Designing a minibinder against an archaeal cyclophilin TM1367-like protein

The surface this binder covers combines an exposed stretch of backbone, several hydrophobic patches and a scattering of charged side chains, many of them arginines. It belongs to a cyclophilin TM1367-like domain-containing protein from Archaea. The 90-residue minibinder meets it with four strands, nearby loops and its second helix.

Target sequence: MIIILFIDASRGLSHGKSVRPIYLGQPAIVILSDRPGSEVSRPRVVFSIEGVGDATGEFHRFASPRTADAILRQVPIGGRIVRYGEEIYFQISVKAPSENPRTSIEVGGIAYWPMGSAVCVFYGPTKPYSPVNRLGKITQGLELFRNVKEGTIVTIRKG

Starting binder: MNKFPNQKTLDWKKFKDENGKTKYVILFKDGDNYLVSLHIEGSDTEVKVYLKDLKQAKKTFKRTVELGKTLTMREVAETIAEELAEEAKQ

This is the structural model for those sequences.
Amino acid sequence: MIIILFIDASRGLSHGKSVRPIYLGQPAIVILSDRPGSEVSRPRVVFSIEGVGDATGEFHRFASPRTADAILRQVPIGGRIVRYGEEIYFQISVKAPSENPRTSIEVGGIAYWPMGSAVCVFYGPTKPYSPVNRLGKITQGLELFRNVKEGTIVTIRKG
Amino acid sequence: MNKFPNQKTLDWKKFKDENGKTKYVILFKDGDNYLVSLHIEGSDTEVKVYLKDLKQAKKTFKRTVELGKTLTMREVAETIAEELAEEAKQ
Repeated sequence: MIIILFIDASRGLSHGKSVRPIYLGQPAIVILSDRPGSEVSRPRVVFSIEGVGDATGEFHRFASPRTADAILRQVPIGGRIVRYGEEIYFQISVKAPSENPRTSIEVGGIAYWPMGSAVCVFYGPTKPYSPVNRLGKITQGLELFRNVKEGTIVTIRKG
Repeated sequence: MNKFPNQKTLDWKKFKDENGKTKYVILFKDGDNYLVSLHIEGSDTEVKVYLKDLKQAKKTFKRTVELGKTLTMREVAETIAEELAEEAKQ
């Protein structure tokens, strides 16, 4: 369910049918949404896995805002896959400090690992080697990571 | 194309509400506009407040944190909208 409240200085609140927010010159627009995929807070990304295919994901800027900003500014960005339990990781050129560190990540989760300067994708239950900054989740194609070979090139790009 | 729009996180706050739920409020710059966004950890539910004025956006950011400690997502959205509508009459 999506609820949009338009604010009109002369008339107060009004309600509109919603698909996506449109800024129409009003002083402010307040939206309550239960749909994923917001362009600002939940930007879409694609993991292009060379020789394998594309997985799609969603960064959650609210999880690790400074880390997410640093990575998204440098997209497209990537590296060579290393396997660790039921996760893969790949070192990237972004160095970021620990931010809201987590010692566990949900299956399907995307995280940044400060110790290795790497993006991690968890395709099964695996405890990170050390605390990680949660970045978001894979929304389609998680299974592609299960059989990817070490050294495979993966690139994160805008979805 | 392969690059994200000109967007920047200006401020953020993580807190627990009175019911123990973890919430985030983020203030974004999005081109010439500002967005205050409230999330509940583990939920797709989001309150988004789009504003043109930075001073108003910073005020709304702080107010959203205050309200988010005790109110539901709907109550926050309605309260913020009512307060902004009242300010616009001034």

Every structure and every judgment of binding here is predicted, and none has been measured.

At the start, binder F4 sits among hydrophobic target side chains, the first three strands lie over target V40, R61, F62 and P65, and the fourth forms backbone hydrogen bonds with target I29, I31 and S33. Each candidate is made from, and compared with, the parent sequence, meaning the best design so far.

1. D32K reverses the charge of a binder loop residue that has no lasting contact with the target. The mutation is computed to be neutral and is not kept. The lysine finds no partner either, which probably explains the indifference, although elsewhere binder A85 gains contact with target G12.

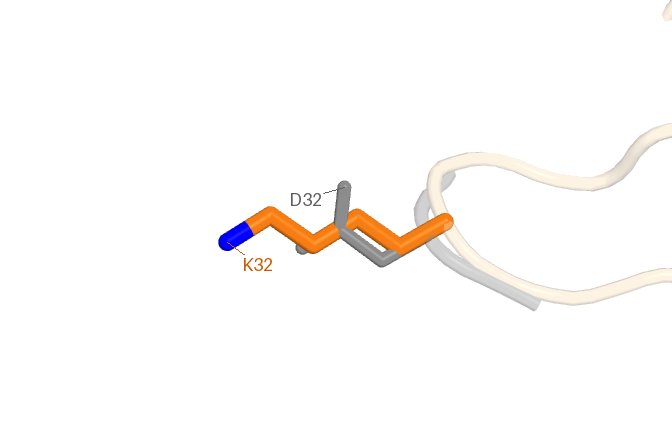
D32K, with no target residue near enough to draw; close-ups show the old side chain in gray, the new in orange and target residues in blue. Each close-up shows one of several predicted models, with close polar atoms joined by dashes; the text follows the consensus of the predictions, so the two can differ.

2. In the second helix, K89Y replaces a lysine that only grazes target A9. Predicted binding is essentially unchanged, and the parent sequence stands. The tyrosine rests against target A9 and S10, but this extra contact at the binder's end seems to add little.

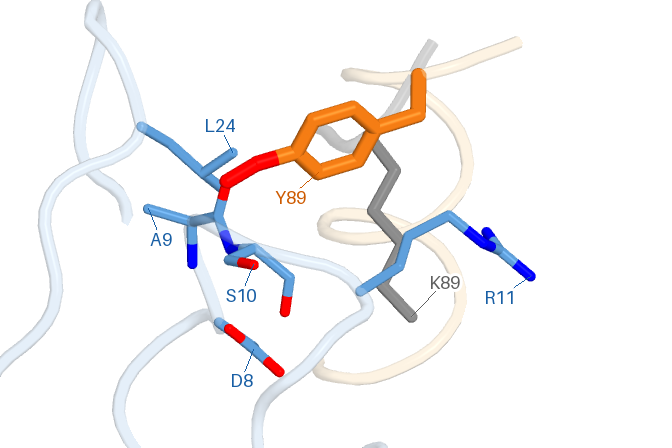
K89Y beside target D8, A9, S10 and R11.

3. K48Q/A77I alters a fourth-strand lysine that lies against target I31 and bonds to its backbone, and a second-helix alanine that skims target L5, V30 and L32. Together they are computed to be neutral, so neither is retained. Q48 keeps the backbone bond and adds a hydrogen bond to target S38, while I77 fits against target L5, V30, I31 and L32. Losses may offset these gains, since binder K52 leaves target Y23 and binder R74 leaves target L32.

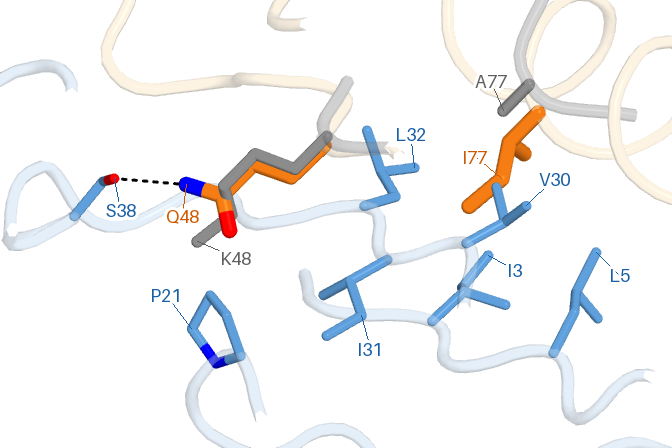
K48Q/A77I with target L5, V30, I31, L32 and S38.

4. F28W enlarges a second-strand aromatic residue that lies on target V40, S41 and R61. This is computed to be strongly favorable, and the candidate becomes the parent sequence. Tryptophan touches the same residues, so its broader ring plausibly covers them more fully. Elsewhere, binder Y24 gains contact with target A63 and a hydrogen bond to target R102, and binder E46 forms a salt bridge with target R42.

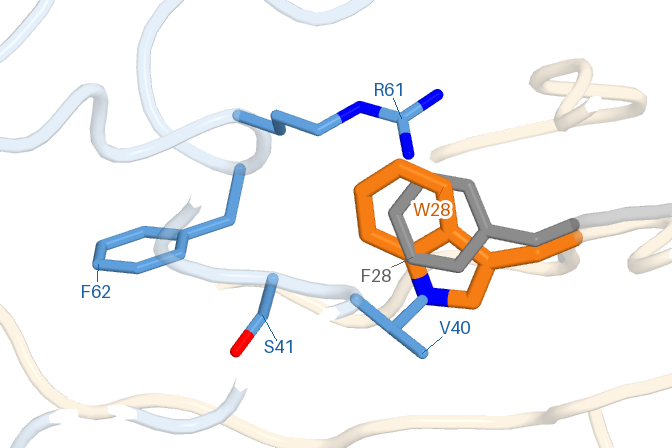
F28W with target V40, S41, R61 and F62.

5. Binder R74, in the second helix, leans on target L32. Changing it by R74K makes no appreciable computed difference, and arginine stays. Lysine makes the same contact, suggesting that either long, positive side chain serves here.

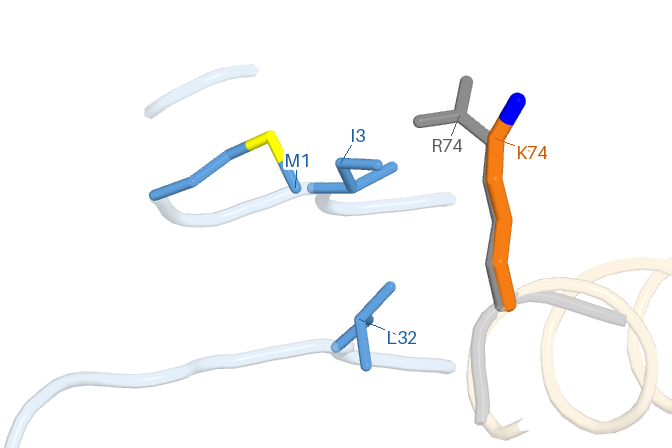
R74K near target M1, I3 and L32.

6. E46Y replaces a fourth-strand glutamate that pairs with the backbone of target S33, hydrogen-bonds to target S41 and forms a salt bridge with target R42. The candidate is computed to be strongly unfavorable and is dropped. No reliable binding arrangement emerges, so new contacts cannot be read. A bulky, uncharged ring is presumably a poor substitute for a carboxylate in this polar spot.

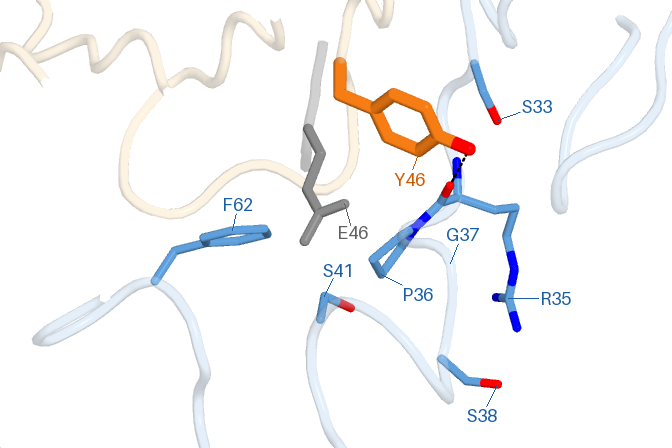
E46Y with target S33, R35, S38 and S41.

7. F4L/K48E/A88L changes the loop phenylalanine nestled among target P43, V45, L72, V75 and K158, the lysine paired with target I31, and a second-helix alanine touching target A9. The combination is computed to be unfavorable and is set aside. L4 touches only target R73, E48 keeps its backbone bond and adds a hydrogen bond to target S38, and L88 meets target P27. Binder A85 also loses its contacts. Vacating the phenylalanine's pocket is a likely cost, though the mutations cannot be separated.

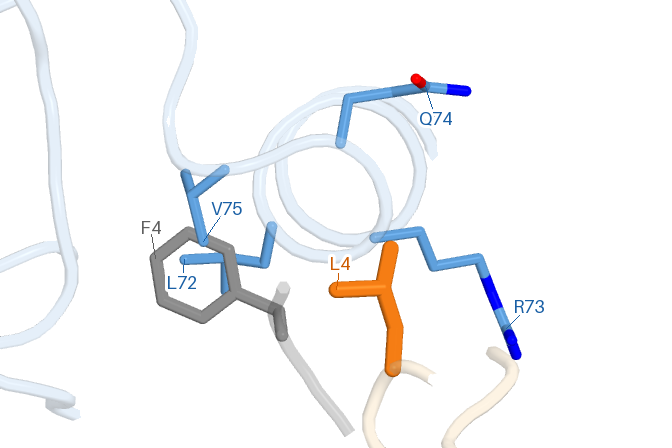
F4L near target L72, R73 and V75, with the old binder laid onto the new pose.

8. P5K/K48P removes a loop proline that brushes target K158 and puts a proline where the fourth strand pairs with target I31. Its effect is computed to be unfavorable, leaving the parent sequence in place. P48 keeps the backbone bond and lies against I31, while K5 hardly reaches target R73. Binder N2 gains hydrogen bonds to the target backbone, but binder F4 loses target V45, so a rearranged loop may be responsible.

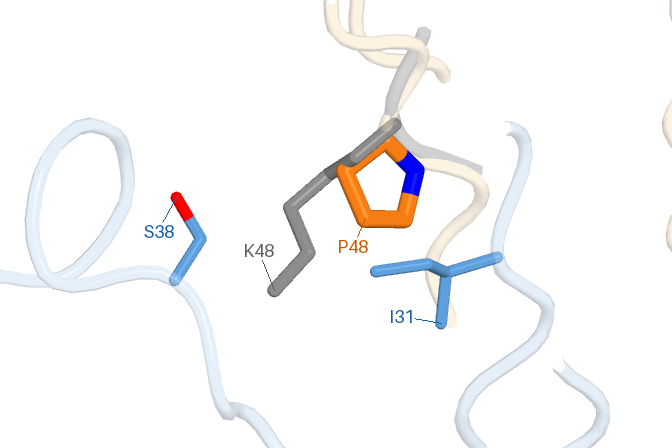
K48P beside target I31 and S38.

9. K8Q/W28R/K52V replaces the tryptophan on target V40, S41 and R61, along with a first-strand lysine just reaching target R61 and D69 and a loop lysine near target Q26 and P27. Computed to be strongly unfavorable, the set is discarded. Q8 remains marginal and V52 settles on target P27. R28 bonds to the backbone of target R61 but brings two positive charges together, and binder Y24 and E41 both lose their links to target R102. Repulsion and the missing ring are plausible causes.

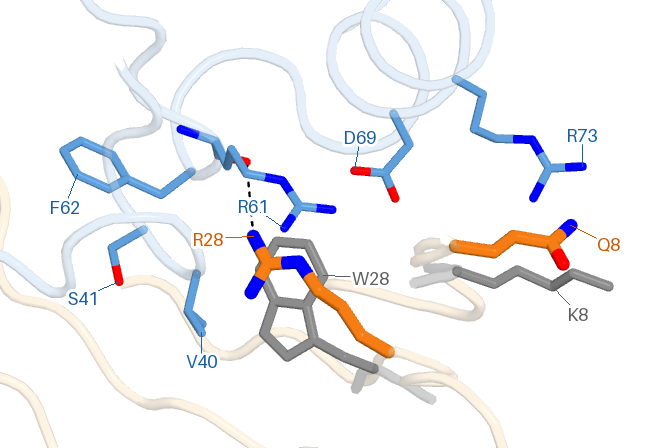
W28R and K8Q with target V40, S41, R61, D69 and R73.

10. In S37E/K48P, the third-strand serine has no persistent target contact, and the lysine pairs with the backbone of target I31. The pair is computed to be favorable, and both mutations enter the parent sequence. E37 hydrogen-bonds to target S41, and P48 again rests on I31 with the backbone bond intact, although binder Q7 loses its bond to target R61. Glutamate's longer reach may help, but neither mutation is tested alone.

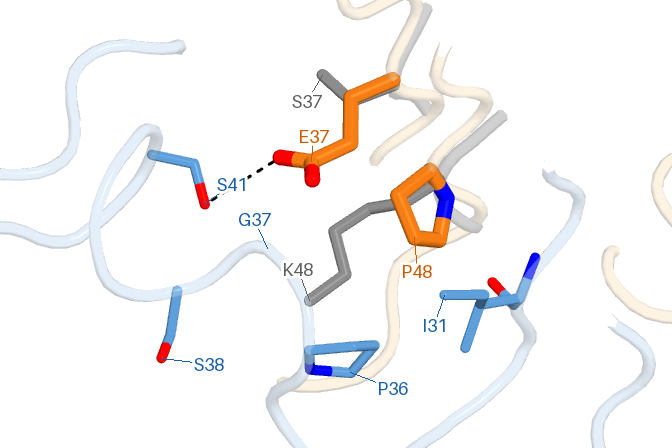
S37E/K48P with target I31, S38 and S41.

11. Q7R/W12Y alters the first strand, where glutamine touches target V40 and tryptophan covers target P65 and N100. This candidate is computed to be unfavorable and is not adopted. Y12 keeps both contacts and adds a hydrogen bond to N100. R7 forms a salt bridge with target E39 but sits close to target R61, and binder E37 loses its bond to target S41. Those costs, or the smaller ring, may outweigh the new bonds.

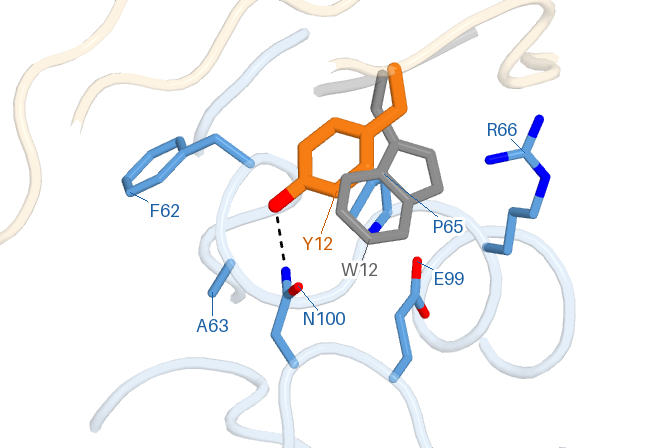
W12Y with target F62, P65 and N100.

12. F4L/Q7A shrinks both the phenylalanine in the pocket around target L72 and the glutamine on target V40. The change is computed to be strongly unfavorable, and the parent sequence is retained. L4 holds target V75 and K158 but gives up P43, V45 and L72, while the backbone of A7 bonds to target R61. Leucine again appears unable to fill the pocket, although Q7A may share the blame.

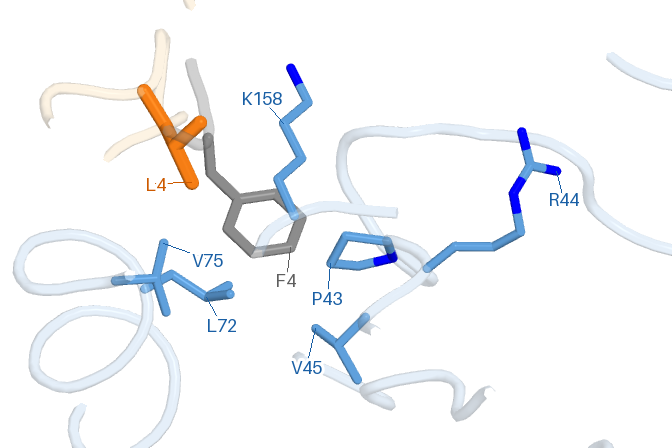
F4L among target P43, V45, L72, V75 and K158.

13. K8D/L10D/Y50W changes two first-strand residues, K8 lightly touching target R61 and D69 and L10 grazing target R66, plus a fourth-strand tyrosine that lies on target I29 and pairs with its backbone. The trio is computed to be strongly unfavorable and goes no further. The binder cannot be placed with confidence, so contacts offer no explanation. Aspartate's poor fit in strands is one possibility, and tryptophan's bulk another.

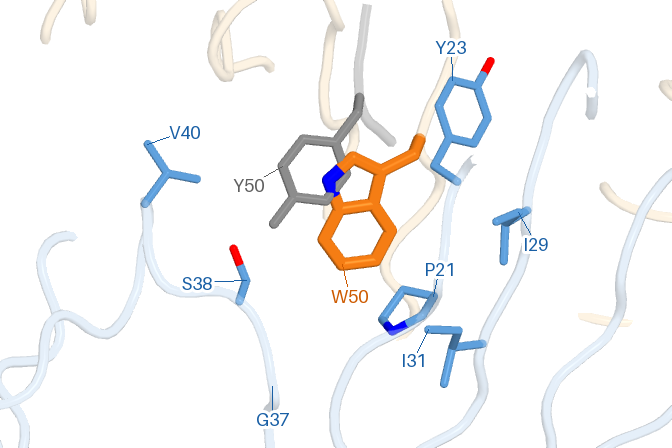
Y50W with target P21, Y23, I29 and I31.

14. N6W/W12N/W28D replaces a loop asparagine bonded to target R73, the tryptophan on target P65 and N100, and the tryptophan on target V40, S41 and R61. These mutations are computed to be strongly unfavorable, and none is kept. The binder docks differently, with W6 on target R61 and F62, N12 without a steady partner and D28 scarcely reaching V40. Losing both large rings probably removes support for the earlier arrangement.

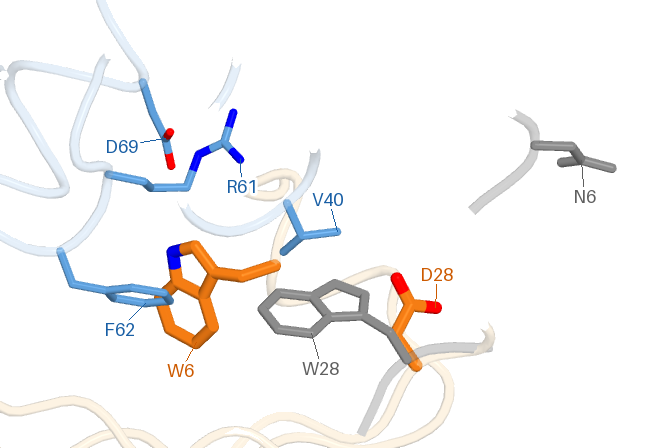
W28D and N6W with target V40, R61, F62 and D69, the old binder overlaid on the new pose.

15. P5K now comes alone, at a proline with no stable target contact in the parent sequence. It is computed to be unfavorable, so proline stays. As in candidate 8, K5 just reaches target R73, binder N2 bonds to the backbone of target L72, R73 and V75, and binder F4 loses target V45. Binder Q7 also leaves target V40. In this setting, proline's rigidity may help position the loop.

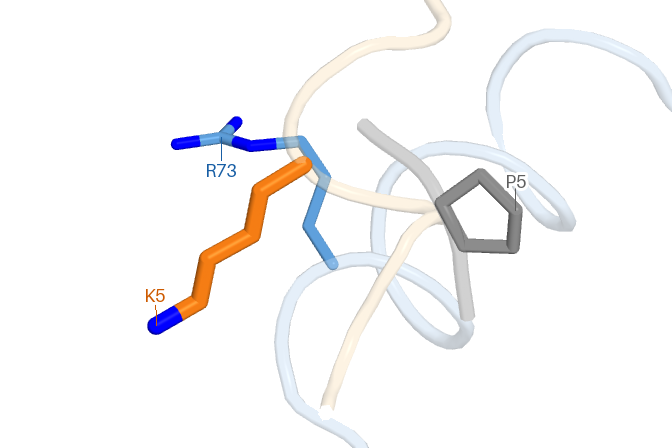
P5K near target R73, with the old binder superimposed on the new pose.

16. P5K/D11E/I26V combines that loop mutation with changes to a first-strand aspartate grazing target R66 and a second-strand isoleucine on target F62 and P65. The combination is computed to be favorable and becomes the parent sequence. K5 only brushes target R73, E11 has no steady partner, and V26 keeps just F62. The gains lie elsewhere: binder K3 forms a salt bridge with target E39, Q7 regains its bond to target R61, and W12 bonds to the backbone of target F62. Since the V45 and V40 contacts are lost as in candidate 15, D11E, I26V or both seem to compensate, perhaps by letting the strands settle differently.

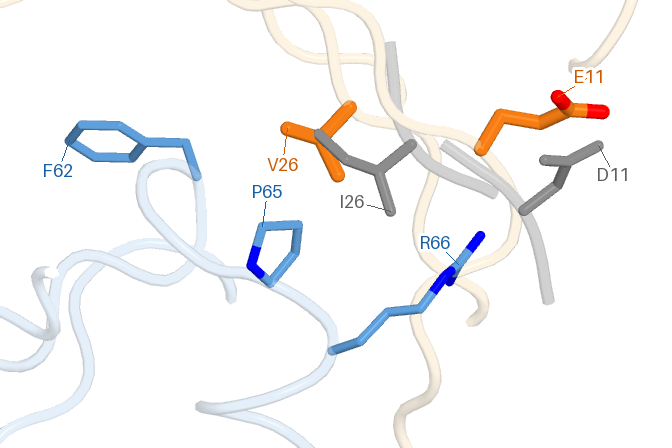
I26V and D11E with target F62, P65 and R66.

17. H39F/Q56F places phenylalanines at a third-strand histidine touching target F62 and a first-helix glutamine skimming target P27. The result is computed to be strongly unfavorable, and the parent sequence stands. F39 contacts target S41 and F62, and F56 meets target L13, but the binder shifts. Its S43 loses a backbone hydrogen bond to target R42, and its A81 leaves L13. The new rings may win their contacts by displacing better ones.

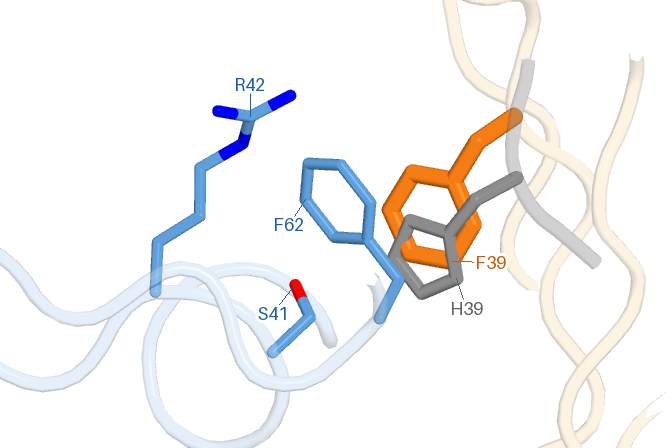
H39F with target S41, R42 and F62.

The best design overall is candidate 16, carrying P5K/D11E/I26V/W28 in place of F28/S37E/K48P. It is predicted to bind far better than the starting design, and its interface is modelled with confidence.

Final binder: MNKFKNQKTLEWKKFKDENGKTKYVVLWKDGDNYLVELHIEGSDTEVPVYLKDLKQAKKTFKRTVELGKTLTMREVAETIAEELAEEAKQ

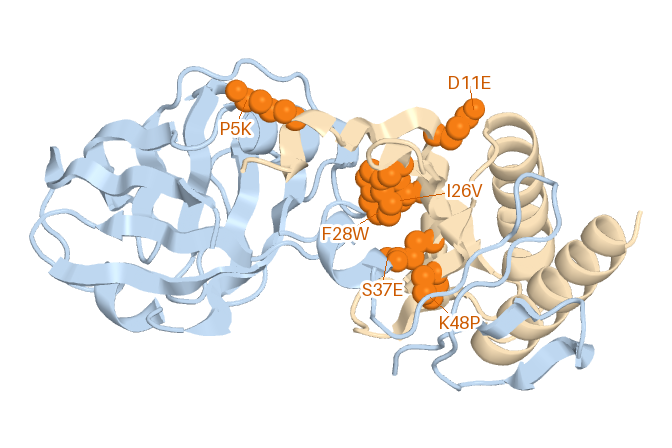
The final complex, with the target in pale blue, the binder in pale orange and side chains that differ from the start as orange spheres.

The predictions favor large aromatic side chains at a few binder positions. The clearest is tryptophan at 28, over target V40, S41 and R61. Combined mutations also support phenylalanine at 4, in the pocket formed by target P43, L72, V75 and K158, and tryptophan at 12, on target P65 and N100. Binder Y24, V26 and H39 gather around target F62.

Around these, the predictions favor acidic and polar partners: glutamate at 46 for target R42, at 41 for target R102 and at 37 for target S41, with glutamine at 7 bonding to target R61. Proline is accommodated at 48, lysine at 5 depends on the accompanying mutations, and extra bulk at 77 or 89 brings no evident gain. The predictions disfavor tyrosine at 46, as well as candidates that put arginine beside target R61, shrink the aromatic anchors or add rings that move the binder out of place.